# Exploring a minibinder's interface with Mini-ribonuclease 3

Our target was Mini-ribonuclease 3 from Eubacteriales: MNLDIFEVLKTGLSIEDVAIDTYSPLTLAFVGDNVYELILRTKVVTDGNTAVNKLNKMTSDLACAKFQCELVNVLMDELNEEEIRVFKRGRNAKSNSKAKNASYNEYKHATGFETLIGYLYLTHNSERIFELLKIGFSKVNGENR

We began with this 76-residue minibinder: QKSKEKEAKRRYQNIVEDILELEQLIKEYFKIKKAIKNGKKDGDGYTEKDLKEVAEDIKENFKDLKKSIKKFVKLQ

The two are predicted to dock like this:
């Protein structure tokens, strides 16, 4: 059974399939930012119910550009050729935004990561997103490889 | 046939995207180089490491462009 968040939304809201090659990398990152945040917040709250201020801080720490950069760096060997190409398009895209407490390079990598997430979501690859995040969180939390 | 034409269009689009990315990266390189020469500004904190990273991105993108062209030509 394939898990496909976009298919559920598409059916529920009568949305048509997208022509993915017409979307800019920053448009993909726009969607990917929110897909990642949804998964992240769900994981944080289900790991342990606690004060909302603590949940907000835990979420902020895991959603920041620095952490997203760490995630994609440990995931590079797991990405296939197409995924690497999508990530690079987002990383190399022009952006006027900058994140507090993140370097230029960290911000670029975070944008590439969000672009990849948005791409996988909109191309019906939600299970791949879950697989990558599970691997990435495991590697960043200090499991030796 | 239709699937071969669809694949050719996809490979052509990869070339176009690589060209546009290369142009953007070159613009970023000179922007960062100028910012470093003019000294650190509030909100612009670029470093020599950033400049070197963009230079490597340019080299990598050029390799990707050559590969995309080869894949397109081989399909023809």
């Amino acid at each position: 059974m394939n898990l496909d968040i976009f298919e559920v939304l598409k059916t529920g809201l009568s949305i048509e399939d997208v022509a993915i090659d017409t979307y800019s990398p920053l448009t993909l990152a726009f969607v990917g930012d929110n897909v990642y945040e949804l998964i992240l917040r769900t994981k944080v709250v289900t790991d342990g119910n606690t004060a909302v201020n603590k949940l907000n801080k835990m979420t902020s720490d895991l959603a920041c550009a620095k952490f997203q950069c760490e995630l994609v760096n440990v995931l590079m060997d797991e990405l296939n050729e197409e995924e690497i190409r999508v990530f690079k398009r987002g990383r190399n895209a022009k952006s006027n935004s900058k994140a507090k407490n993140a370097s230029y390079n960290e911000y670029k990598h975070a944008t590439g990561f969000e672009t990849l997430i948005g791409y996988l979501y909109l191309t019906h690859n939600s299970e791949r997103i879950f697989e990558l995040l599970k691997i990435g969180f495991s590697k960043v939390n200090g499991e030796n490889r | 046939q239709k699937s071969k034409e669809k694949e050719a269009k996809r490979r052509y689009q990869n070339i176009v995207e690589d060209i546009l990315e290369l142009e953007q990266l070159i613009k970023e390189y000179f922007k960062i180089k100028k910012a470093i020469k003019n000294g650190k500004k509030d909100g612009d904190g670029y470093t020599e490491k950033d400049l070197k990273e963009v230079a490597e991105d340019i080299k990598e993108n050029f390799k990707d462009l050559k590969k995309s062209i080869k894949k397109f030509v081989k399909l023809q």

Let's look first at the site, which was rich in positive charge. The target's helices presented E81, R85, K88, R89, R91, N92, Y104, N105, K108 and H109, and a loop ran from A93 to K98. The binder faced them with two helices and a connecting loop. Every residue we name from 81 upward belongs to the target, and the lower numbers belong to the binder.

All the structures and binding effects here came from calculation, not experiment. Each mutation was made on the best design so far, the current lead, and compared with it.

## Trial 1: E21D

E21D, in the binder's first helix, made predicted affinity far higher, and this design became the current lead. The glutamate had rested against the target's R89. Aspartate kept that contact, formed a salt bridge with R89 and also met N92. Since the charge was unchanged, the shorter side chain probably placed its carboxylate better.

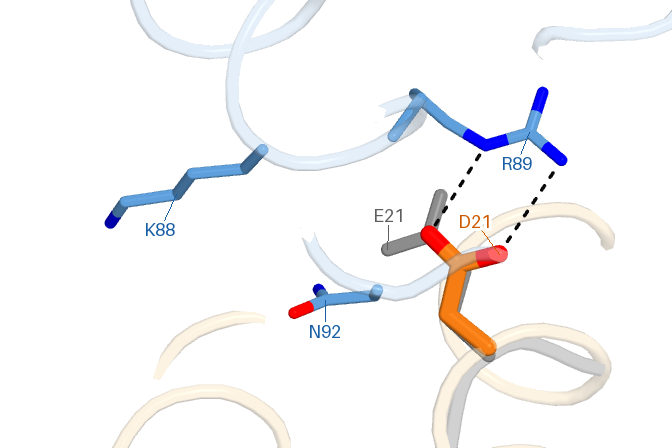
E21D is shown near target K88, R89 and N92, with the old side chain gray, the new one orange and the target's residues blue. In every panel, a dashed line is a polar contact in that particular model; only those that persist from model to model count as bonds in the text.

## Trial 2: G43D

G43D, in the binder's loop, left the modelled interaction about the same, so the current lead stood. Glycine had made no lasting contact, and aspartate only grazed the target's K98, perhaps too loosely for the opposite charges to matter.

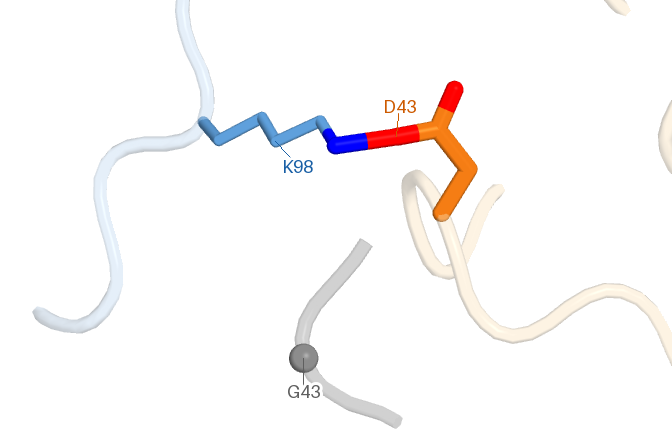
G43D appears with target K98, the old binder laid onto the new pose.

## Trial 3: L25Y

L25Y gave a far poorer predicted binder and was dropped. Leucine, on the first helix, had sat against the target's N92. With tyrosine there, the model could not place the binder reliably. The larger ring may not have fitted, though we had no dependable contacts to confirm that.

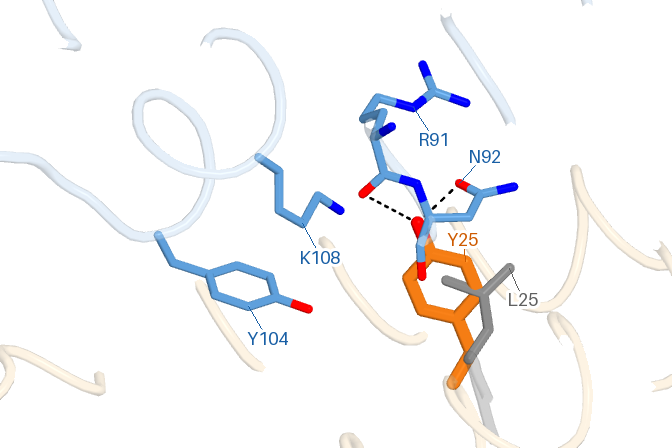
L25Y is shown with target R91, N92, Y104 and K108.

## Trial 4: D57E

D57E, in the second helix, was disfavored by the calculation and set aside. Aspartate had formed salt bridges with the target's R91 and K108. Glutamate preserved them and leaned on R91, while binder K67 gained a salt bridge to E81. These contacts did not explain the decline.

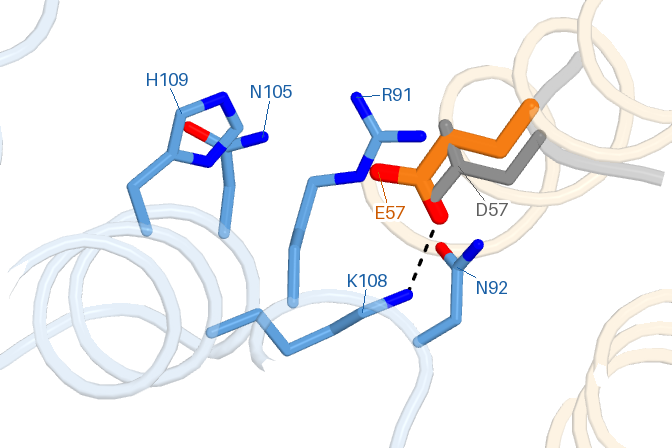
D57E is drawn among target R91, N92, N105, K108 and H109.

## Trial 5: E60F

With E60F, the design was far less likely to bind, by the model, and we kept the current lead. This second-helix glutamate had lain against the target's K88 and formed salt bridges with K88 and R91. Phenylalanine left the binder's placement uncertain, plausibly because a neutral ring could not replace that charge pairing.

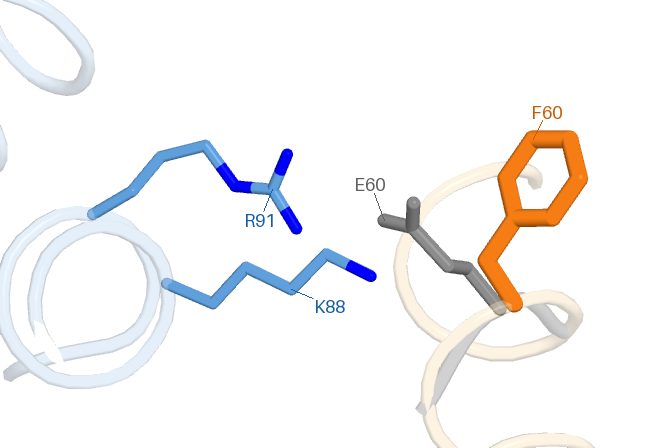
E60F appears with target K88 and R91, the variant laid onto the earlier design's pose.

## Trial 6: D64N

D64N made the modelled interaction much weaker and was discarded. Aspartate, a turn further along the second helix, had made a salt bridge with the target's K88, which asparagine merely brushed. Binder D21 also lost touch with N92, although E28 settled against Y104. Asparagine is close to aspartate in size, so the missing charge was a likely cause.

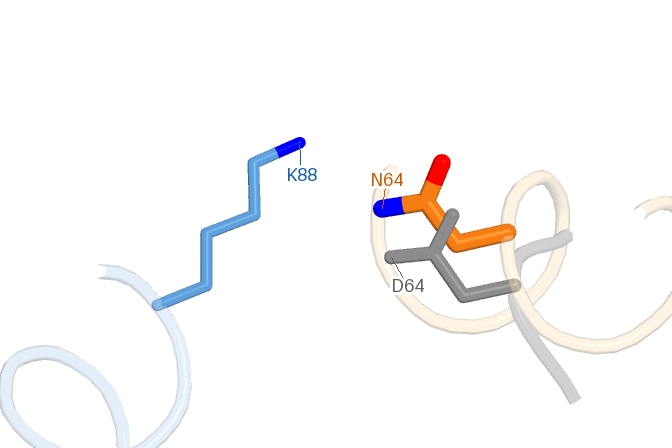
D64N is shown beside target K88.

## Trial 7: D64A

D64A lowered predicted affinity, and aspartate stayed. Alanine gave up the salt bridge to the target's K88 with no stable contact in return, and binder D21 again parted from N92. Both replacements suggested a need for negative charge here, though the contacts left it unclear why asparagine cost more.

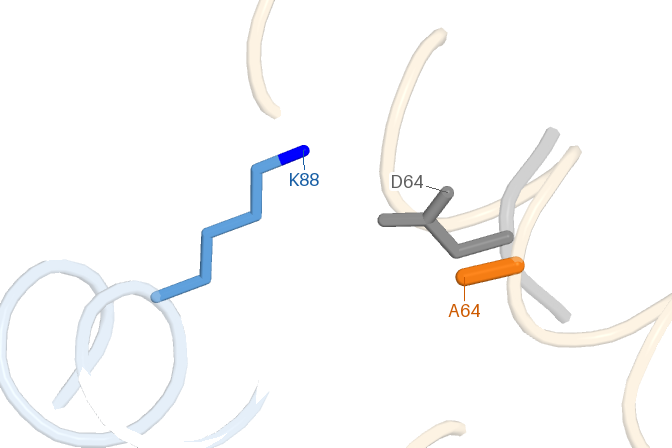
D64A is shown beside target K88.

## Trial 8: D18N

D18N, on the first helix, produced a poorer predicted binder and was not kept. Aspartate's salt bridge to the target's R85 vanished, and asparagine found no regular partner. Binder N14 lost its backbone hydrogen bond and packing with R85, and D21 its packing with R89, while E28 gained packing with Y104. The charge at position 18 may have helped seat this stretch of helix.

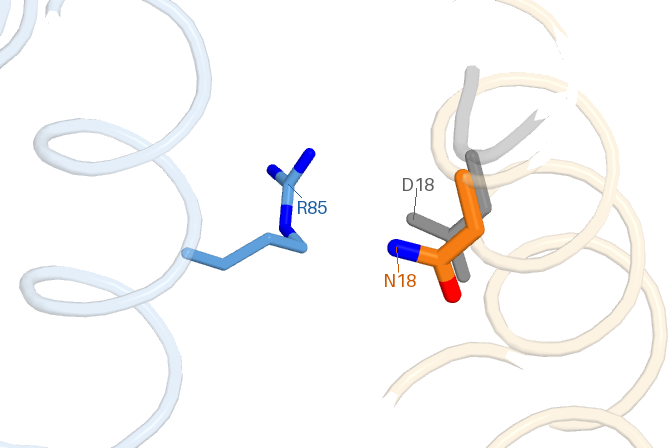
D18N is drawn with target R85.

## Trial 9: G45A

After G45A, predicted affinity was essentially unchanged, and the current lead remained. This loop glycine had made a backbone hydrogen bond to the target's K98, whereas alanine held no persistent contact. That bond apparently contributed little.

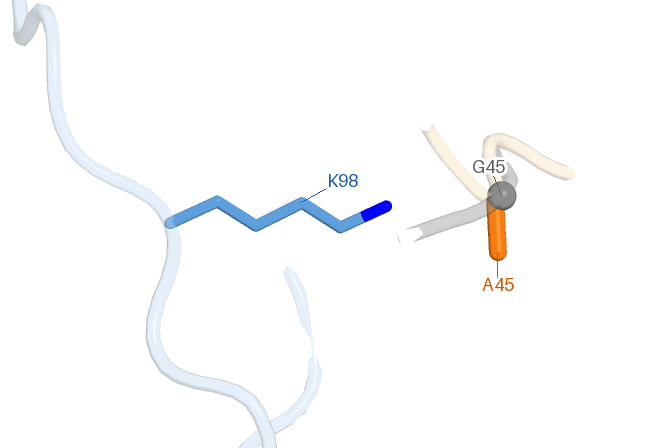
G45A appears with target K98.

## Trial 10: E60M

E60M weakened the modelled interaction, so glutamate was retained. Its salt bridges to the target's K88 and R91 disappeared, and methionine did not engage the target consistently. Neighbouring binder D57 lost its bridge to R91 too. A long, flexible side chain seemed insufficient without the charge.

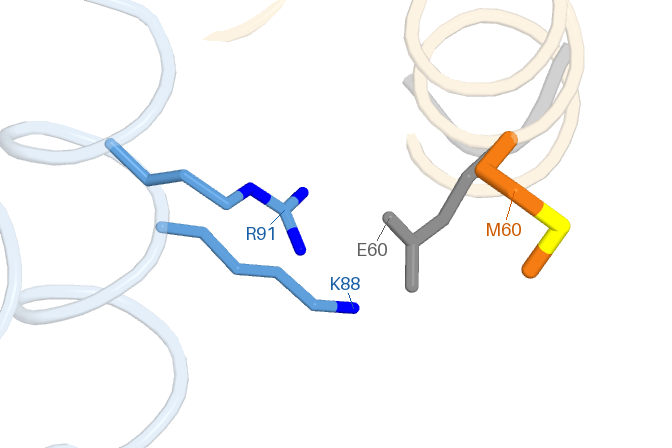
E60M is shown with target K88 and R91.

## Trial 11: E60L

E60L was strongly disfavored by the calculation and went no further. Where glutamate had paired with the target's K88 and R91, leucine yielded no trustworthy bound arrangement. Aromatic, flexible and branched nonpolar residues had now all fallen short, pointing to the carboxylate as the feature that mattered.

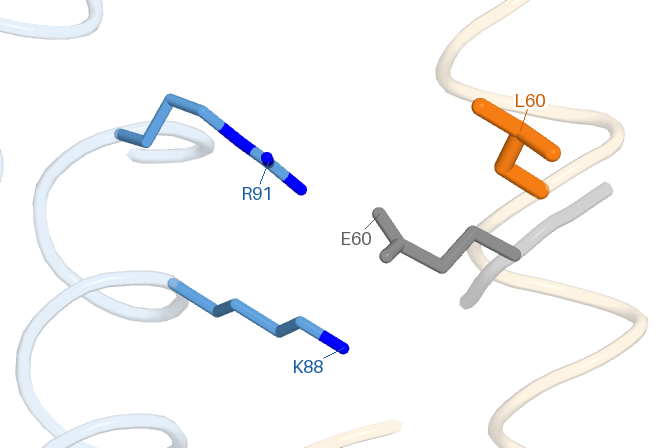
E60L is shown with target K88 and R91.

## Trial 12: D57F

D57F raised predicted affinity and was carried into the current lead. Aspartate's salt bridges to the target's R91 and K108 gave way to a ring nestled against R91, Y104, K108 and H109. Binder E28 also gained packing with Y104 and a salt bridge to K108.

Recall that arginine and lysine carry hydrocarbon stretches beneath their charged tips. Together with the tyrosine and histidine rings, these probably offered phenylalanine a suitable surface, while E28 took over the pairing with K108.

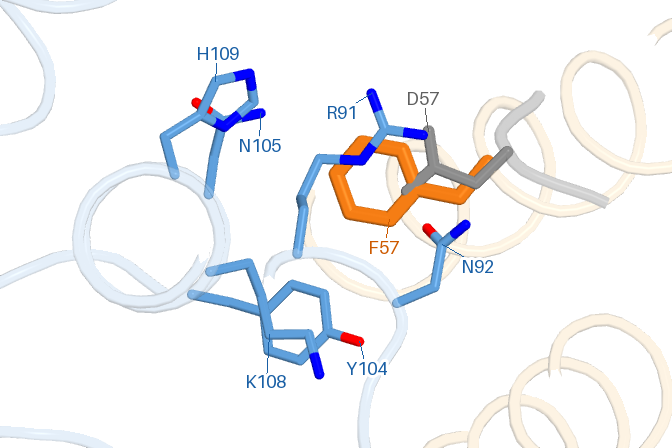
D57F is drawn among target R91, N92, Y104, N105, K108 and H109.

## Trial 13: K27E

K27E left the design about as likely to bind, by the model, and was not adopted. The first-helix lysine had had no settled partner on the target. Glutamate formed a salt bridge with K94, and binder Q24 gained a hydrogen bond to that residue's backbone. Such bonds to a target loop may scarcely have repaid the cost of displacing water.

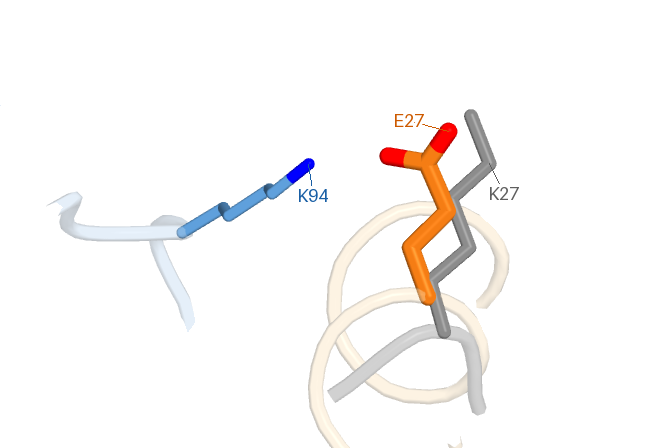
K27E appears beside target K94.

## Trial 14: D44Q

The calculation was largely indifferent to D44Q, and the current lead held. Both aspartate and glutamine at this loop position only skimmed the target's K98, so there was probably little to lose by removing the charge.

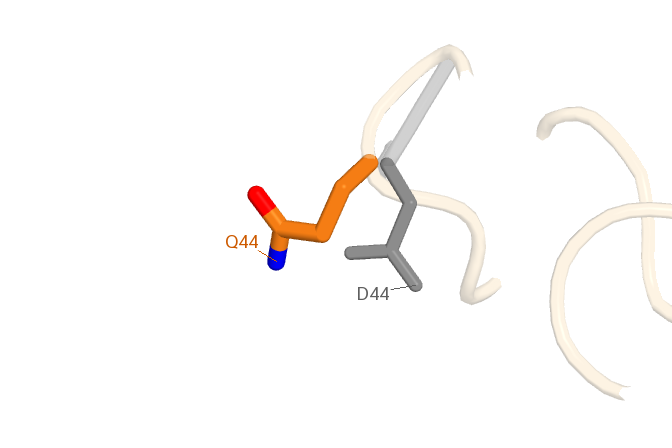
D44Q is shown with no target residue close enough to draw.

## Trial 15: K71Q

K71Q, late in the second helix, gave a comparable predicted binder, and lysine stayed. Its salt bridge to the target's E81 dwindled to a glancing contact with glutamine, suggesting that this charge pair was dispensable.

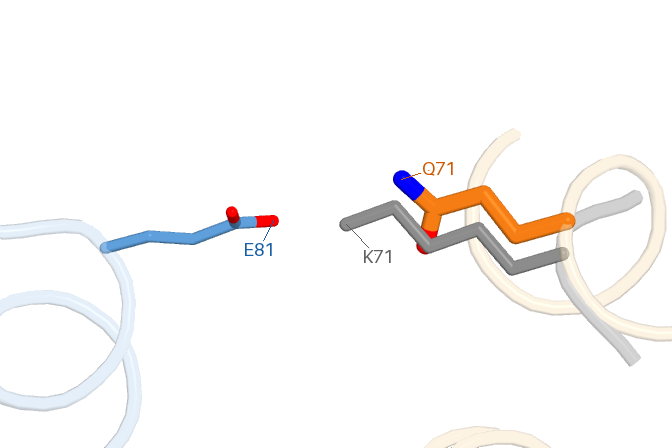
K71Q is drawn with target E81.

## Trial 16: E53T

With E53T, the modelled interaction got stronger, and the variant became the current lead. This second-helix glutamate had touched the target's N105 and hydrogen-bonded to its backbone. Threonine lost the hydrogen bond but fitted against both Y104 and N105. Its compact, branched shape may have suited that surface better.

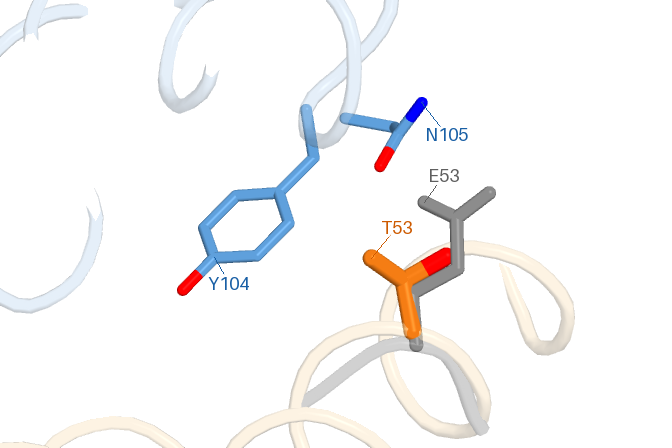
E53T is shown with target Y104 and N105.

## What the predictions favored

The best design carried E21D, D57F and E53T. It was a far better predicted binder than the start, with a confidently modelled interface.

Here is its sequence: QKSKEKEAKRRYQNIVEDILDLEQLIKEYFKIKKAIKNGKKDGDGYTEKDLKTVAEFIKENFKDLKKSIKKFVKLQ

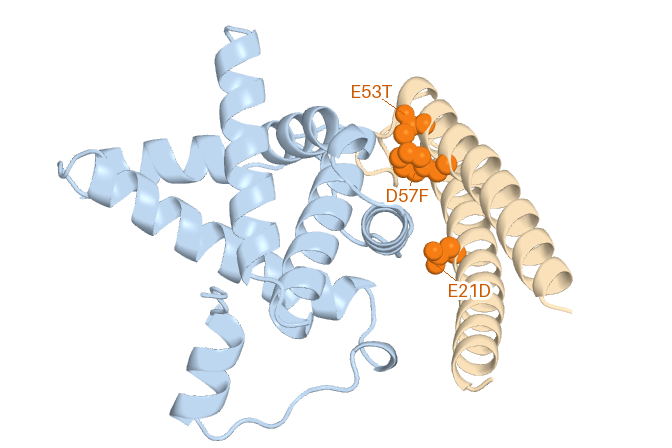
The whole final complex is shown with the target pale blue, the binder pale orange and the side chains that differ from the start as orange spheres.

So what did this target want? First, the predictions favored well-placed acids on the binder: D18 facing R85, a short D21 facing R89, E60 facing K88 and R91, and D64 facing K88. Second, they favored packing around the target's Y104, with an aromatic ring at binder position 57 and a compact threonine at 53. Leucine at 25, beside N92, was much preferred to tyrosine.

The changes to avoid, by these calculations, were neutralizing positions 18, 60 or 64, putting a bulky ring at 25, and lengthening the acid at 57. Mutations in the binder's loop, or at 27 and 71, made little difference. Salt bridges therefore had to be judged individually: trading an acid for phenylalanine lowered predicted affinity sharply at position 60, yet raised it just one helical turn away at 57.